Changing an antibody Fv against a gamma carbonic anhydrase family protein

The target was a bacterial gamma carbonic anhydrase family protein: MIRELGEKRPKIAESAFVSEAAYVVGDVEIGENSSVWPGAVLRAERFRIRIGSNSNIQDNCVVHAGFSDAEIGNNVTIAHGSMIHCARIGNHVFIGMHTVLNNQSEIDDFCMIGAYSMLKDHFKVPTRSLAVGIPVRIVRALNDQELERILSGSNFYVELAKEFKKSGL

The starting Fv, numbered sequentially along each chain, was: VH: QVQLKESGPGLVAPSQSLSITCTVSGFSVTKYEVHWVRQPPGKGLEWLGVIYGPGVTSYNSALMSRLSINRDNSKSQVFLKLNSLQTDDTAIYYCARASPDTWLAFDYWGQGTLVTVSA VL: DIQMTQSPASLSASVGETVTITCRASENIDKYLAWYQHKQGKSPQLLVYNADNLAEGVPSRFSGSGSGTQFSLKINSLQPEDFGSYYCQHAFRTSRTFGGGTKLEIK

Structure prediction before any mutation:
């Protein structure tokens, strides 16, 4: 479901996939080859949501721009059930399942956030970090295999989204 | 033994393109980041960009319209290209390795190669 | 971009003295700061990473400290080979920036 709110309407790239079971409303932009999966909610009533290219917002995720913008870069995977509230994510990031990003938290390029993690308001994860926990702590820098997994994971969803889009799902 | 060595053209005319080769040994360019840094005469160090192990690149935003980084894995070489040269692109150009073990500090540097941009 | 302000820009000291070079970041970078030594005609060399960890092979007379926005490099018992330039650099974001440098001259 893609809906306007007054003059605020979603702008979705031609190659992007938005599931029929997702709900996208307001000032939302979705870049090329990005995807929004069943049960996901993207709601931008007063501030904007910006999603780059080759990114995937998986099943039952919520992205809300309630108090400030929400920004998600290129090649980002936001795994099932995660909550992104007024936060900024760079490029080549993996967000594990059921993770919560609180207001004005930031994640720089090439990071992995463990499943069931929570970023406090204004917390910043530096580039190439593994961060886990409630609240998160920085565990170590990612190795090259982890960087490759982030890239291959987002590319996998680019290809999977093409199949779903072709089938009208 | 980790080593990096830059080789470049020395003298280049304005408006032309600069190409510098970083040849590495003692590590794989697919397993470590390689960064480029330059130092104009009498000035400090300026970061130019990086190529990651998987081949993704990132650039200094002030230069990104003119700059590209590529590599040849089989020759253990990383290439820096800078287009539309101006005289203020005169600098010593360095390549450096970053490692997770040092929290991505530049643990090994090349000796640098001077490139002069002059008519 | 994160701006790195380094001081002093130049410093003269005698062999055996202790010197301190400071670096200020324009925003909180936690401990993600490195120090490099650059001697004329040589490759730059990593001295300190993550604010206070000495790189392999660096003499123990060097030490780093600080976190957040304020950092220092201390050189105890200055030696003639310590002449050169010193640079701080954040490693907090992909786009790196360096301090303006400190030229250390031996009296």
């Amino acid at each position: 479901m893609i809906r306007e709110l007054g003059e605020k309407r979603p702008k979705i790239a031609e190659s992007a996939f938005v599931s029929e079971a997702a709900y996208v409303v307001g000032d939302v932009e979705i870049g090329e080859n990005s995807s929004v999966w069943p049960g996901a909610v993207l709601r931008a009533e007063r501030f904007r949501i910006r999603i780059g290219s080759n990114s995937n917002i998986q099943d039952n995720c919520v992205v809300h721009a309630g108090f400030s913008d929400a920004e998600i870069g290129n090649n980002v995977t936001i795994a099932h059930g995660s909550m992104i509230h007024c936060a900024r994510i760079g490029n080549h990031v993996f967000i594990g399942m059921h993770t919560v990003l609180n207001n004005q938290s930031e994640i720089d390029d090439f990071c992995m956030i463990g499943a069931y993690s929570m970023l406090k308001d204004h917390f910043k994860v530096p580039t190439r970090s593994l961060a886990v926990g409630i609240p998160v702590r920085i565990v170590r820098a990612l190795n090259d295999q982890e960087l490759e997994r982030i890239l291959s994971g987002s590319n996998f969803y680019v290809e999977l989204a093409k199949e779903f889009k072709k089938s009208g799902l | 033994q980790v080593q990096l060595k830059e080789s470049g053209p020395g003298l280049v005319a304005p408006s032309q393109s600069l190409s510098i080769t970083c040849t590495v040994s003692g590590f794989s360019v697919t397993k470590y980041e390689v960064h480029w840094v330059r130092q104009p005469p009498g000035k400090g160090l300026e970061w130019l960009g990086v190529i990651y192990g998987p081949g993704v690149t990132s650039y200094n935003s002030a230069l990104m319209s003119r700059l590209s980084i590529n590599r040849d894995n089989s020759k253990s070489q990383v290439f820096l290209k800078l287009n539309s040269l101006q005289t203020d692109d005169t600098a010593i150009y360095y390549c450096a390795r970053a490692s997770p073990d040092t929290w991505l500090a530049f643990d090994y540097w090349g000796q640098g190669t001077l490139v002069t941009v002059s008519a | 971009d994160i701006q790195m302000t380094q001081s002093p820009a130049s410093l003269s000291a005698s062999v055996g003295e202790t010197v301190t070079i400071t670096c200020r970041a324009s925003e909180n970078i936690d401990k993600y700061l490195a120090w490099y030594q650059h001697k004329q005609g040589k490759s730059p060399q990593l001295l300190v990473y993550n604010a206070d960890n000495l790189a392999e092979g660096v003499p123990s007379r060097f030490s780093g400290s600080g976190s957040g926005t304020q950092f220092s490099l201390k050189i105890n018992s200055l030696q003639p080979e310590d002449f050169g330039s010193y640079y701080c650099q954040h490693a907090f974001r992909t786009s790196r920036t360096f301090g303006g440098g400190t030229k250390l001259e031996i009296k």

Nothing was measured in the laboratory; every structure and outcome here was a computed prediction.

The first mutant was H:Y52W (H: and L: mark the binder's heavy and light chains; target residues have no prefix). The call was that predicted binding was far down. H:Y52 had rested against F110, and with tryptophan the binder could not be placed reliably. The larger ring may have been hard to accommodate in this version of the binder. The starting design remained the parent sequence, the best so far and the basis for further changes.

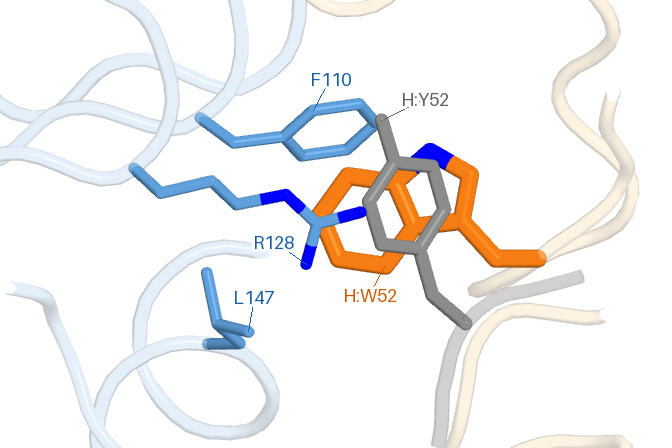
H:Y52W near F110, R128 and L147, with the old side chain gray, the new one orange and target residues blue. Dashes in these pictures mark polar contacts in a single prediction; some don't hold up in repeat predictions, and the text doesn't count them.

H:Y52L probably left the binder holding the target much less tightly, as modelled. No dependable arrangement of the complex emerged. Leucine is hydrophobic but lacks a flat ring, so hydrophobicity alone seemed insufficient beside F110.

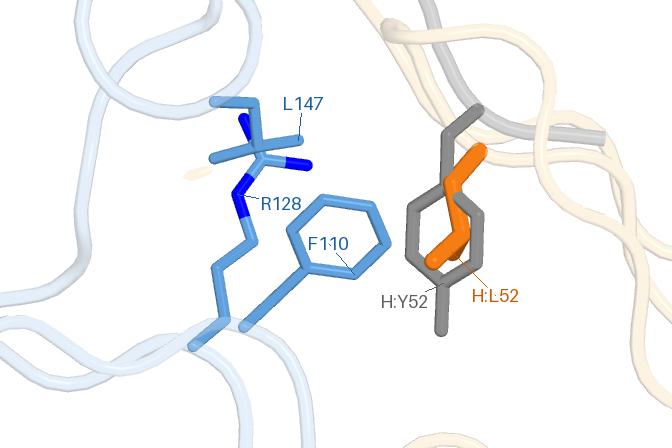
H:Y52L laid onto the parent's pose, near F110, R128 and L147.

Given H:E33Q, H:W103I and L:A91P, the model expected greatly diminished binding. H:E33 had formed a salt bridge with R128, H:W103 had lain against I138 and R140, and L:A91 had grazed T127. The mutant had no reliable placement. The lost charge, the lost ring or proline's constraint on the backbone could each have contributed.

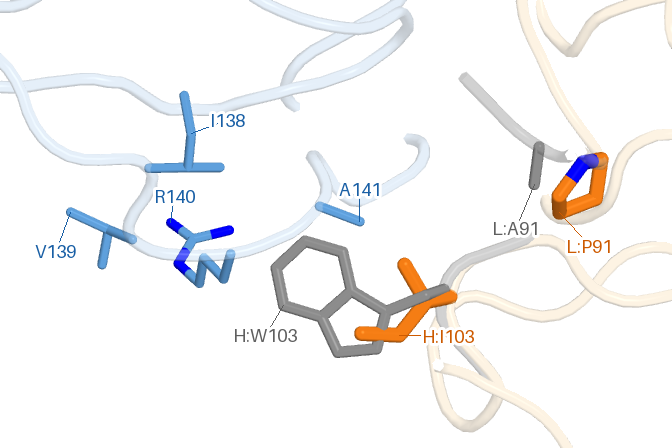
H:W103I and L:A91P laid onto the parent's pose, with I138, V139, R140 and A141.

The mutant with H:T30V, H:Y52K and H:L104V was predicted to be far less able to bind. H:T30 had only brushed D144, whereas H:Y52 and H:L104 had pressed against F110 and R128, respectively. Disturbing those firmer contacts was the likelier cause, but the new complex was too uncertain to show it.

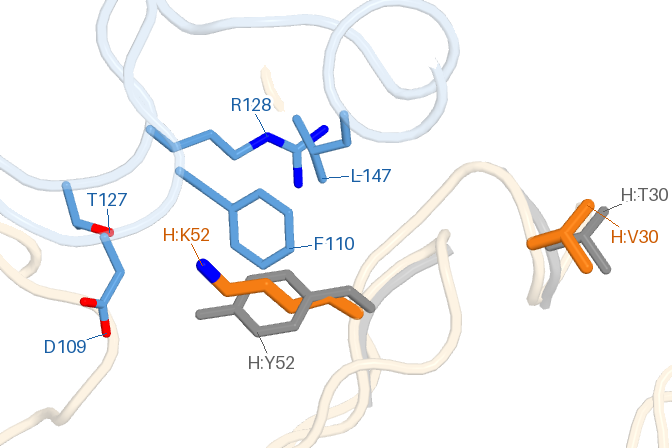
H:Y52K and H:T30V laid onto the parent's pose, with D109, F110, R128 and L147.

For H:Y52N, the prediction was that binding fell sharply. The model could not settle on a bound arrangement. Asparagine can form hydrogen bonds, as tyrosine can, but its short amide presumably could not replace the ring against F110.

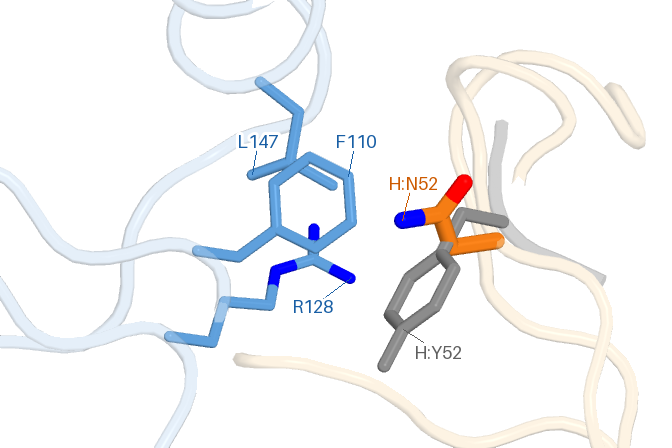
H:Y52N laid onto the parent's pose, near F110, R128 and L147.

L:A91S probably left the binder holding on about as tightly, by the model's estimate. Serine, like alanine, only skimmed T127, so the added hydroxyl apparently found little to do. The change was not kept.

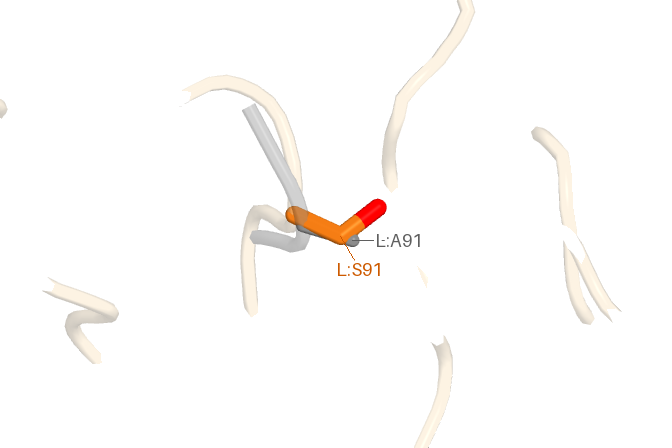
L:A91S, with no target residue close enough to be drawn.

Given H:K31D, H:P54I and L:Y32N, the expected binding was diminished. H:K31 had lightly touched D144, and aspartate put a like charge beside it. H:I54 kept proline's contacts with L147 and E148 and added F110, while L:N32 still met P126. Repulsion from D144 was a plausible cause, though no change was tested alone.

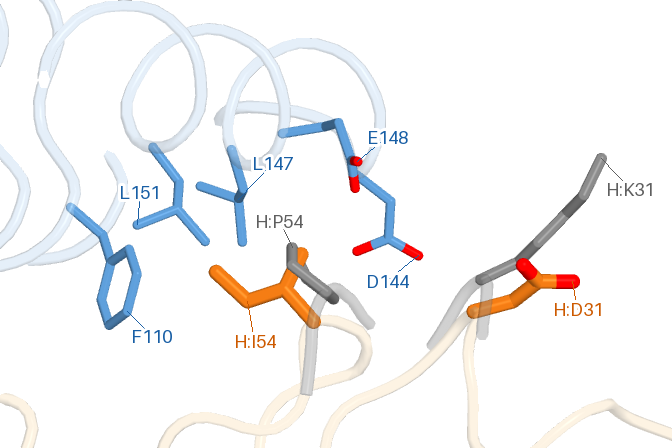
H:P54I and H:K31D with F110, D144, L147, E148 and L151.

The H:L104R mutant was predicted to be much less able to bind the target. Leucine had leaned on R128, and with arginine no trustworthy complex was found. A nonpolar side chain can lie along the hydrocarbon stem of R128, whereas another positive charge would probably be repelled.

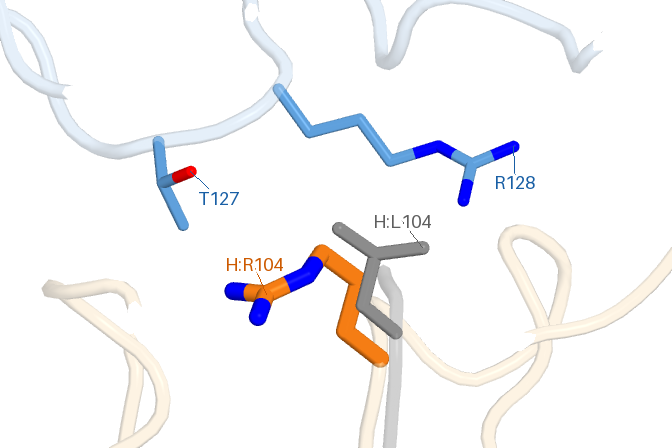
H:L104R beside T127 and R128.

The call for H:Y32W, H:V56L and L:F92L was a steep drop in predicted binding. H:W32 lost the backbone hydrogen bond that had linked H:Y32 with D144, and H:L56 kept F110 but lost H92. L:L92 preserved the contacts with K124 and P126 and the main-chain hydrogen bond to T127. Elsewhere, H:P100 met A141, L:N28 gained a backbone hydrogen bond with K124, and L:R93 formed a salt bridge with D108. The heavy-chain losses may have outweighed these gains.

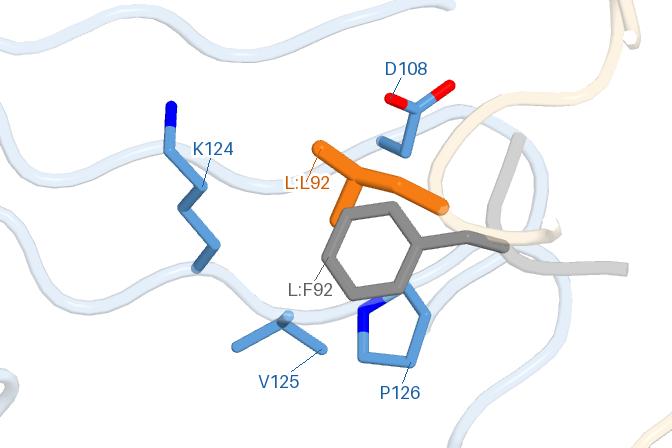
L:F92L with D108, K124, V125 and P126.

H:L104M probably left the binder gripping the target more tightly, according to the prediction. Methionine kept the contact with R128 and also reached A141, perhaps because it is longer and more flexible than leucine while still uncharged. H:G53 gained a backbone hydrogen bond to D144 and H:P100 met L142, although H:E33 came near the like charge of D144. The light chain lost the salt bridges from L:E27 to K124 and from L:R93 to E106, and the hydrogen bond from L:T94 to T127. This mutant became the parent sequence.

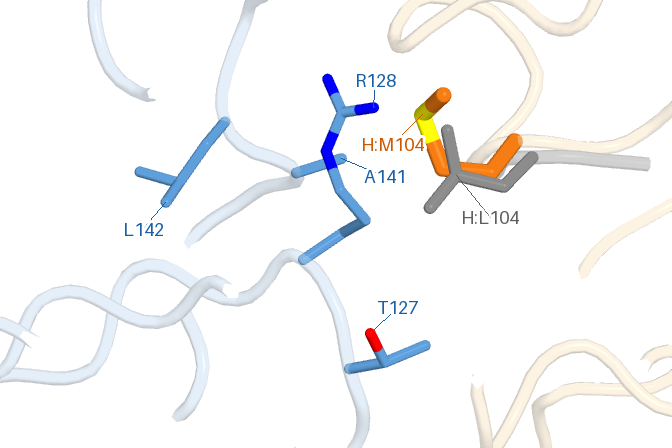
H:L104M with T127, R128, A141 and L142.

Given H:P100K, the model expected weaker binding than for the new parent. Proline had rested on L142 and N143; lysine kept only N143. The hydrogen bond from H:G53 to D144 also went. The salt bridges to K124 and E106 returned, but apparently did not make up for the poorer heavy-chain fit.

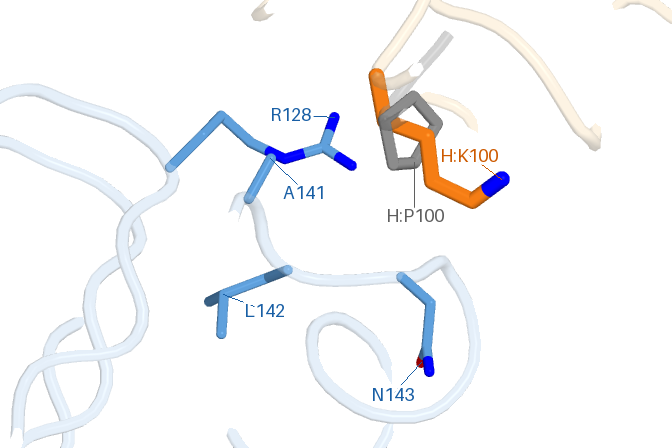
H:P100K with R128, A141, L142 and N143.

The H:P54Y mutant was computed to be far less able to bind. Local contacts did not explain this, since tyrosine retained L147 and E148 and added a backbone hydrogen bond with D144. Farther away, however, H:P100 lost L142 and N143, and H:W103 lost A141. The bulky ring may have shifted the binder at the expense of CDR-H3, the loop carrying both residues.

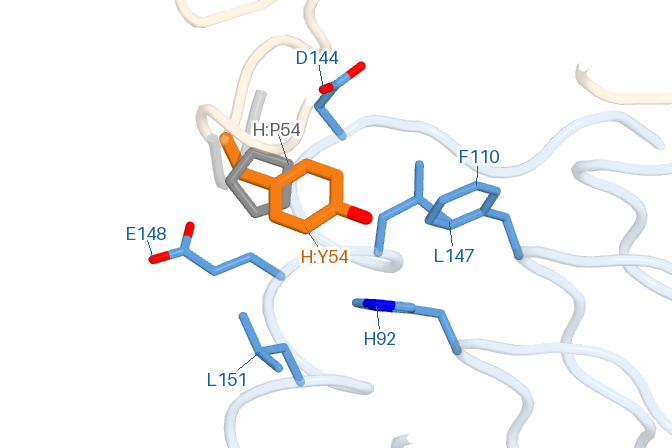
H:P54Y with H92, F110, D144, L147, E148 and L151.

For H:Y52F, the call was that modelled binding went far down. Phenylalanine kept F110 but lost L147, which tyrosine also touched in this parent, and H:P100 came away from L142. Only a hydroxyl had been removed, suggesting that the ring needed some extra reach or polarity.

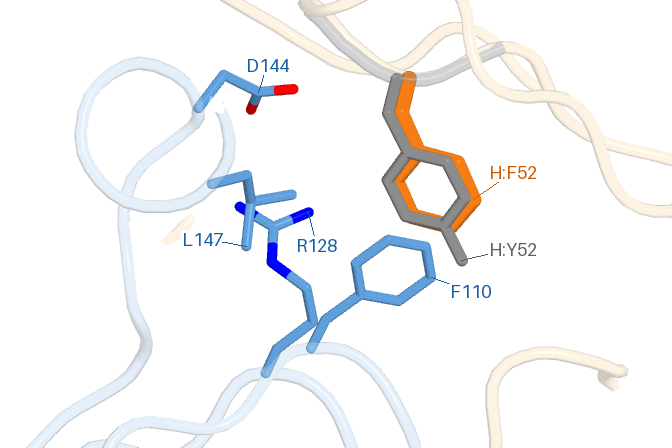
H:Y52F with F110, R128, D144 and L147.

Together, H:S28P, H:G53S and L:S95A probably made binding tighter, as modelled. H:S53 gave up glycine's backbone hydrogen bond to D144 and only brushed D144 and L147. The other two positions had no lasting target contact before or after. H:K31 settled against D144, L:E27 regained its salt bridge with K124, and H:E33 no longer sat near D144, while H:P100 loosened from L142 and N143. Altered loop shape or reduced repulsion might explain the gain, but no single change could be credited. All three entered the parent sequence.

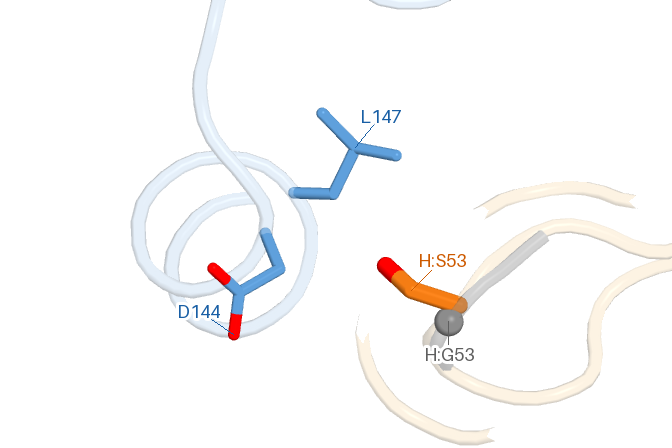
H:G53S beside D144 and L147.

Given H:E33L, H:S53Y and L:A91S, the model expected severely diminished binding. It could not place the binder with any certainty. Leucine could not form the salt bridge with R128, and tyrosine added bulk where serine had just reached D144 and L147. Since L:A91S alone had been neutral in the starting design, suspicion fell on the heavy-chain changes.

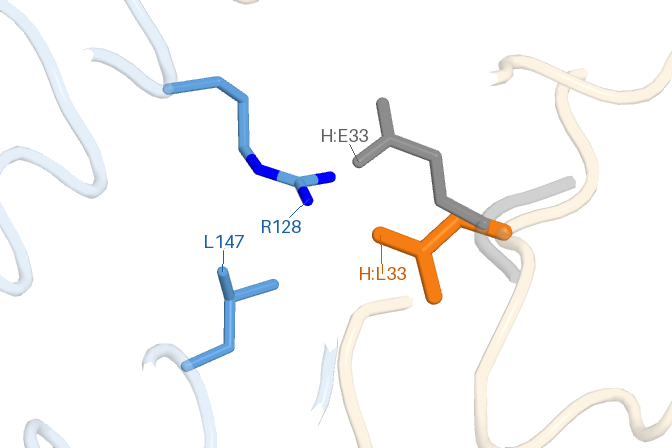
H:E33L laid onto the parent's pose, near R128 and L147.

The H:P100E mutant was predicted to be about as able to bind as its parent. Proline by now made only glancing contact with R128, A141 and L142, so there may have been little to lose. Glutamate lay near the like charge of D144, while L:T94 gained a hydrogen bond to D108. The parent sequence stayed as it was.

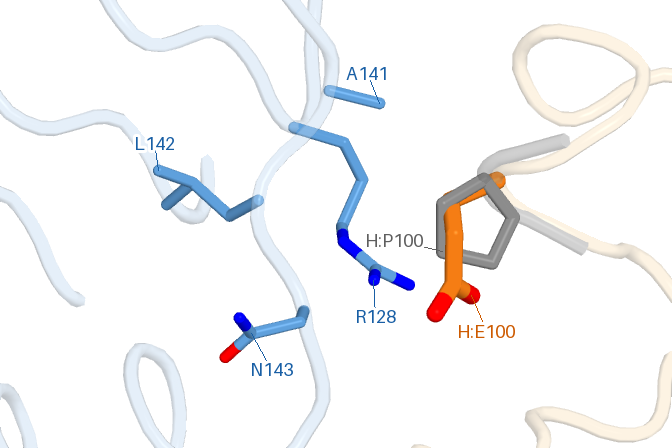
H:P100E with R128, A141, L142 and N143.

For H:Y52W, made this time in the current parent, predicted binding was roughly flat. Tryptophan kept F110 and exchanged L147 for D109 and R128. H:P54 also reached F110, and L:T94 formed hydrogen bonds with D108. The same change had been very damaging in the starting design, so the intervening changes had apparently made the larger ring tolerable. It was not carried forward.

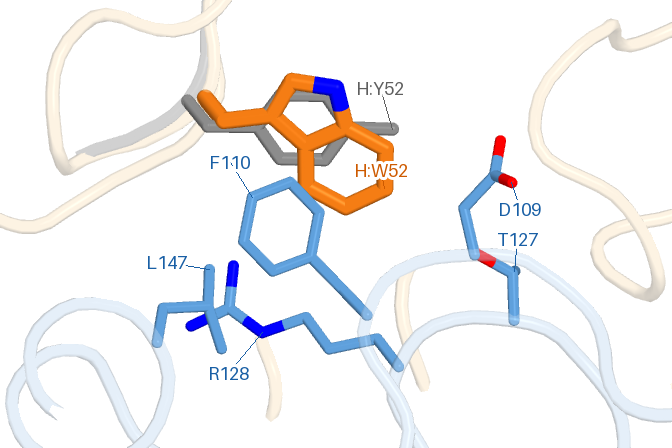
H:Y52W with D109, F110, T127, R128 and L147.

The best design carried H:S28P, H:G53S, H:L104M and L:S95A. It had a confidently modelled interface and was predicted to bind far better than the start.

Its sequence was: VH: QVQLKESGPGLVAPSQSLSITCTVSGFPVTKYEVHWVRQPPGKGLEWLGVIYSPGVTSYNSALMSRLSINRDNSKSQVFLKLNSLQTDDTAIYYCARASPDTWMAFDYWGQGTLVTVSA VL: DIQMTQSPASLSASVGETVTITCRASENIDKYLAWYQHKQGKSPQLLVYNADNLAEGVPSRFSGSGSGTQFSLKINSLQPEDFGSYYCQHAFRTARTFGGGTKLEIK

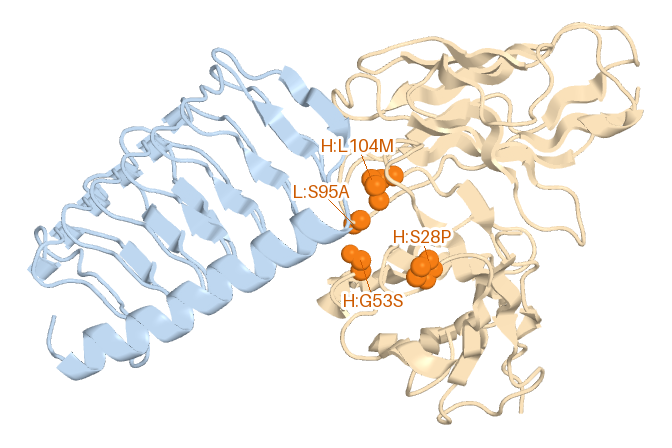
The whole final complex, with the target pale blue, the binder pale orange and side chains that differ from the start as orange spheres.

In the heavy chain, the predictions favored tyrosine at H:52 against F110 and L147, with tryptophan an equal only in the improved design. Beside it, the compact H:P54 met L147, and H:V56 covered H92, F110 and L151. R128 was best served by a flexible, nonpolar methionine at H:104, which also reached A141, alongside the acidic H:E33. The broad ring of H:W103 lay across I138, V139 and R140. The case for H:E33, H:V56 and H:W103 was less direct, because they were changed only in combinations.

In the light chain, the favored design placed the aromatic L:Y32 and L:F92 on P126, with the L:F92 backbone bonded to T127. Opposite charges paired L:E27 with K124 and L:R93 with D108, and L:T94 made a hydrogen bond to D109.

The predictions disfavored leucine, asparagine and even phenylalanine at H:52, tyrosine at H:54, and a positive charge at H:104 or H:100. Less certainly, they argued against removing the acid at H:33 or adding one at H:31, next to D144.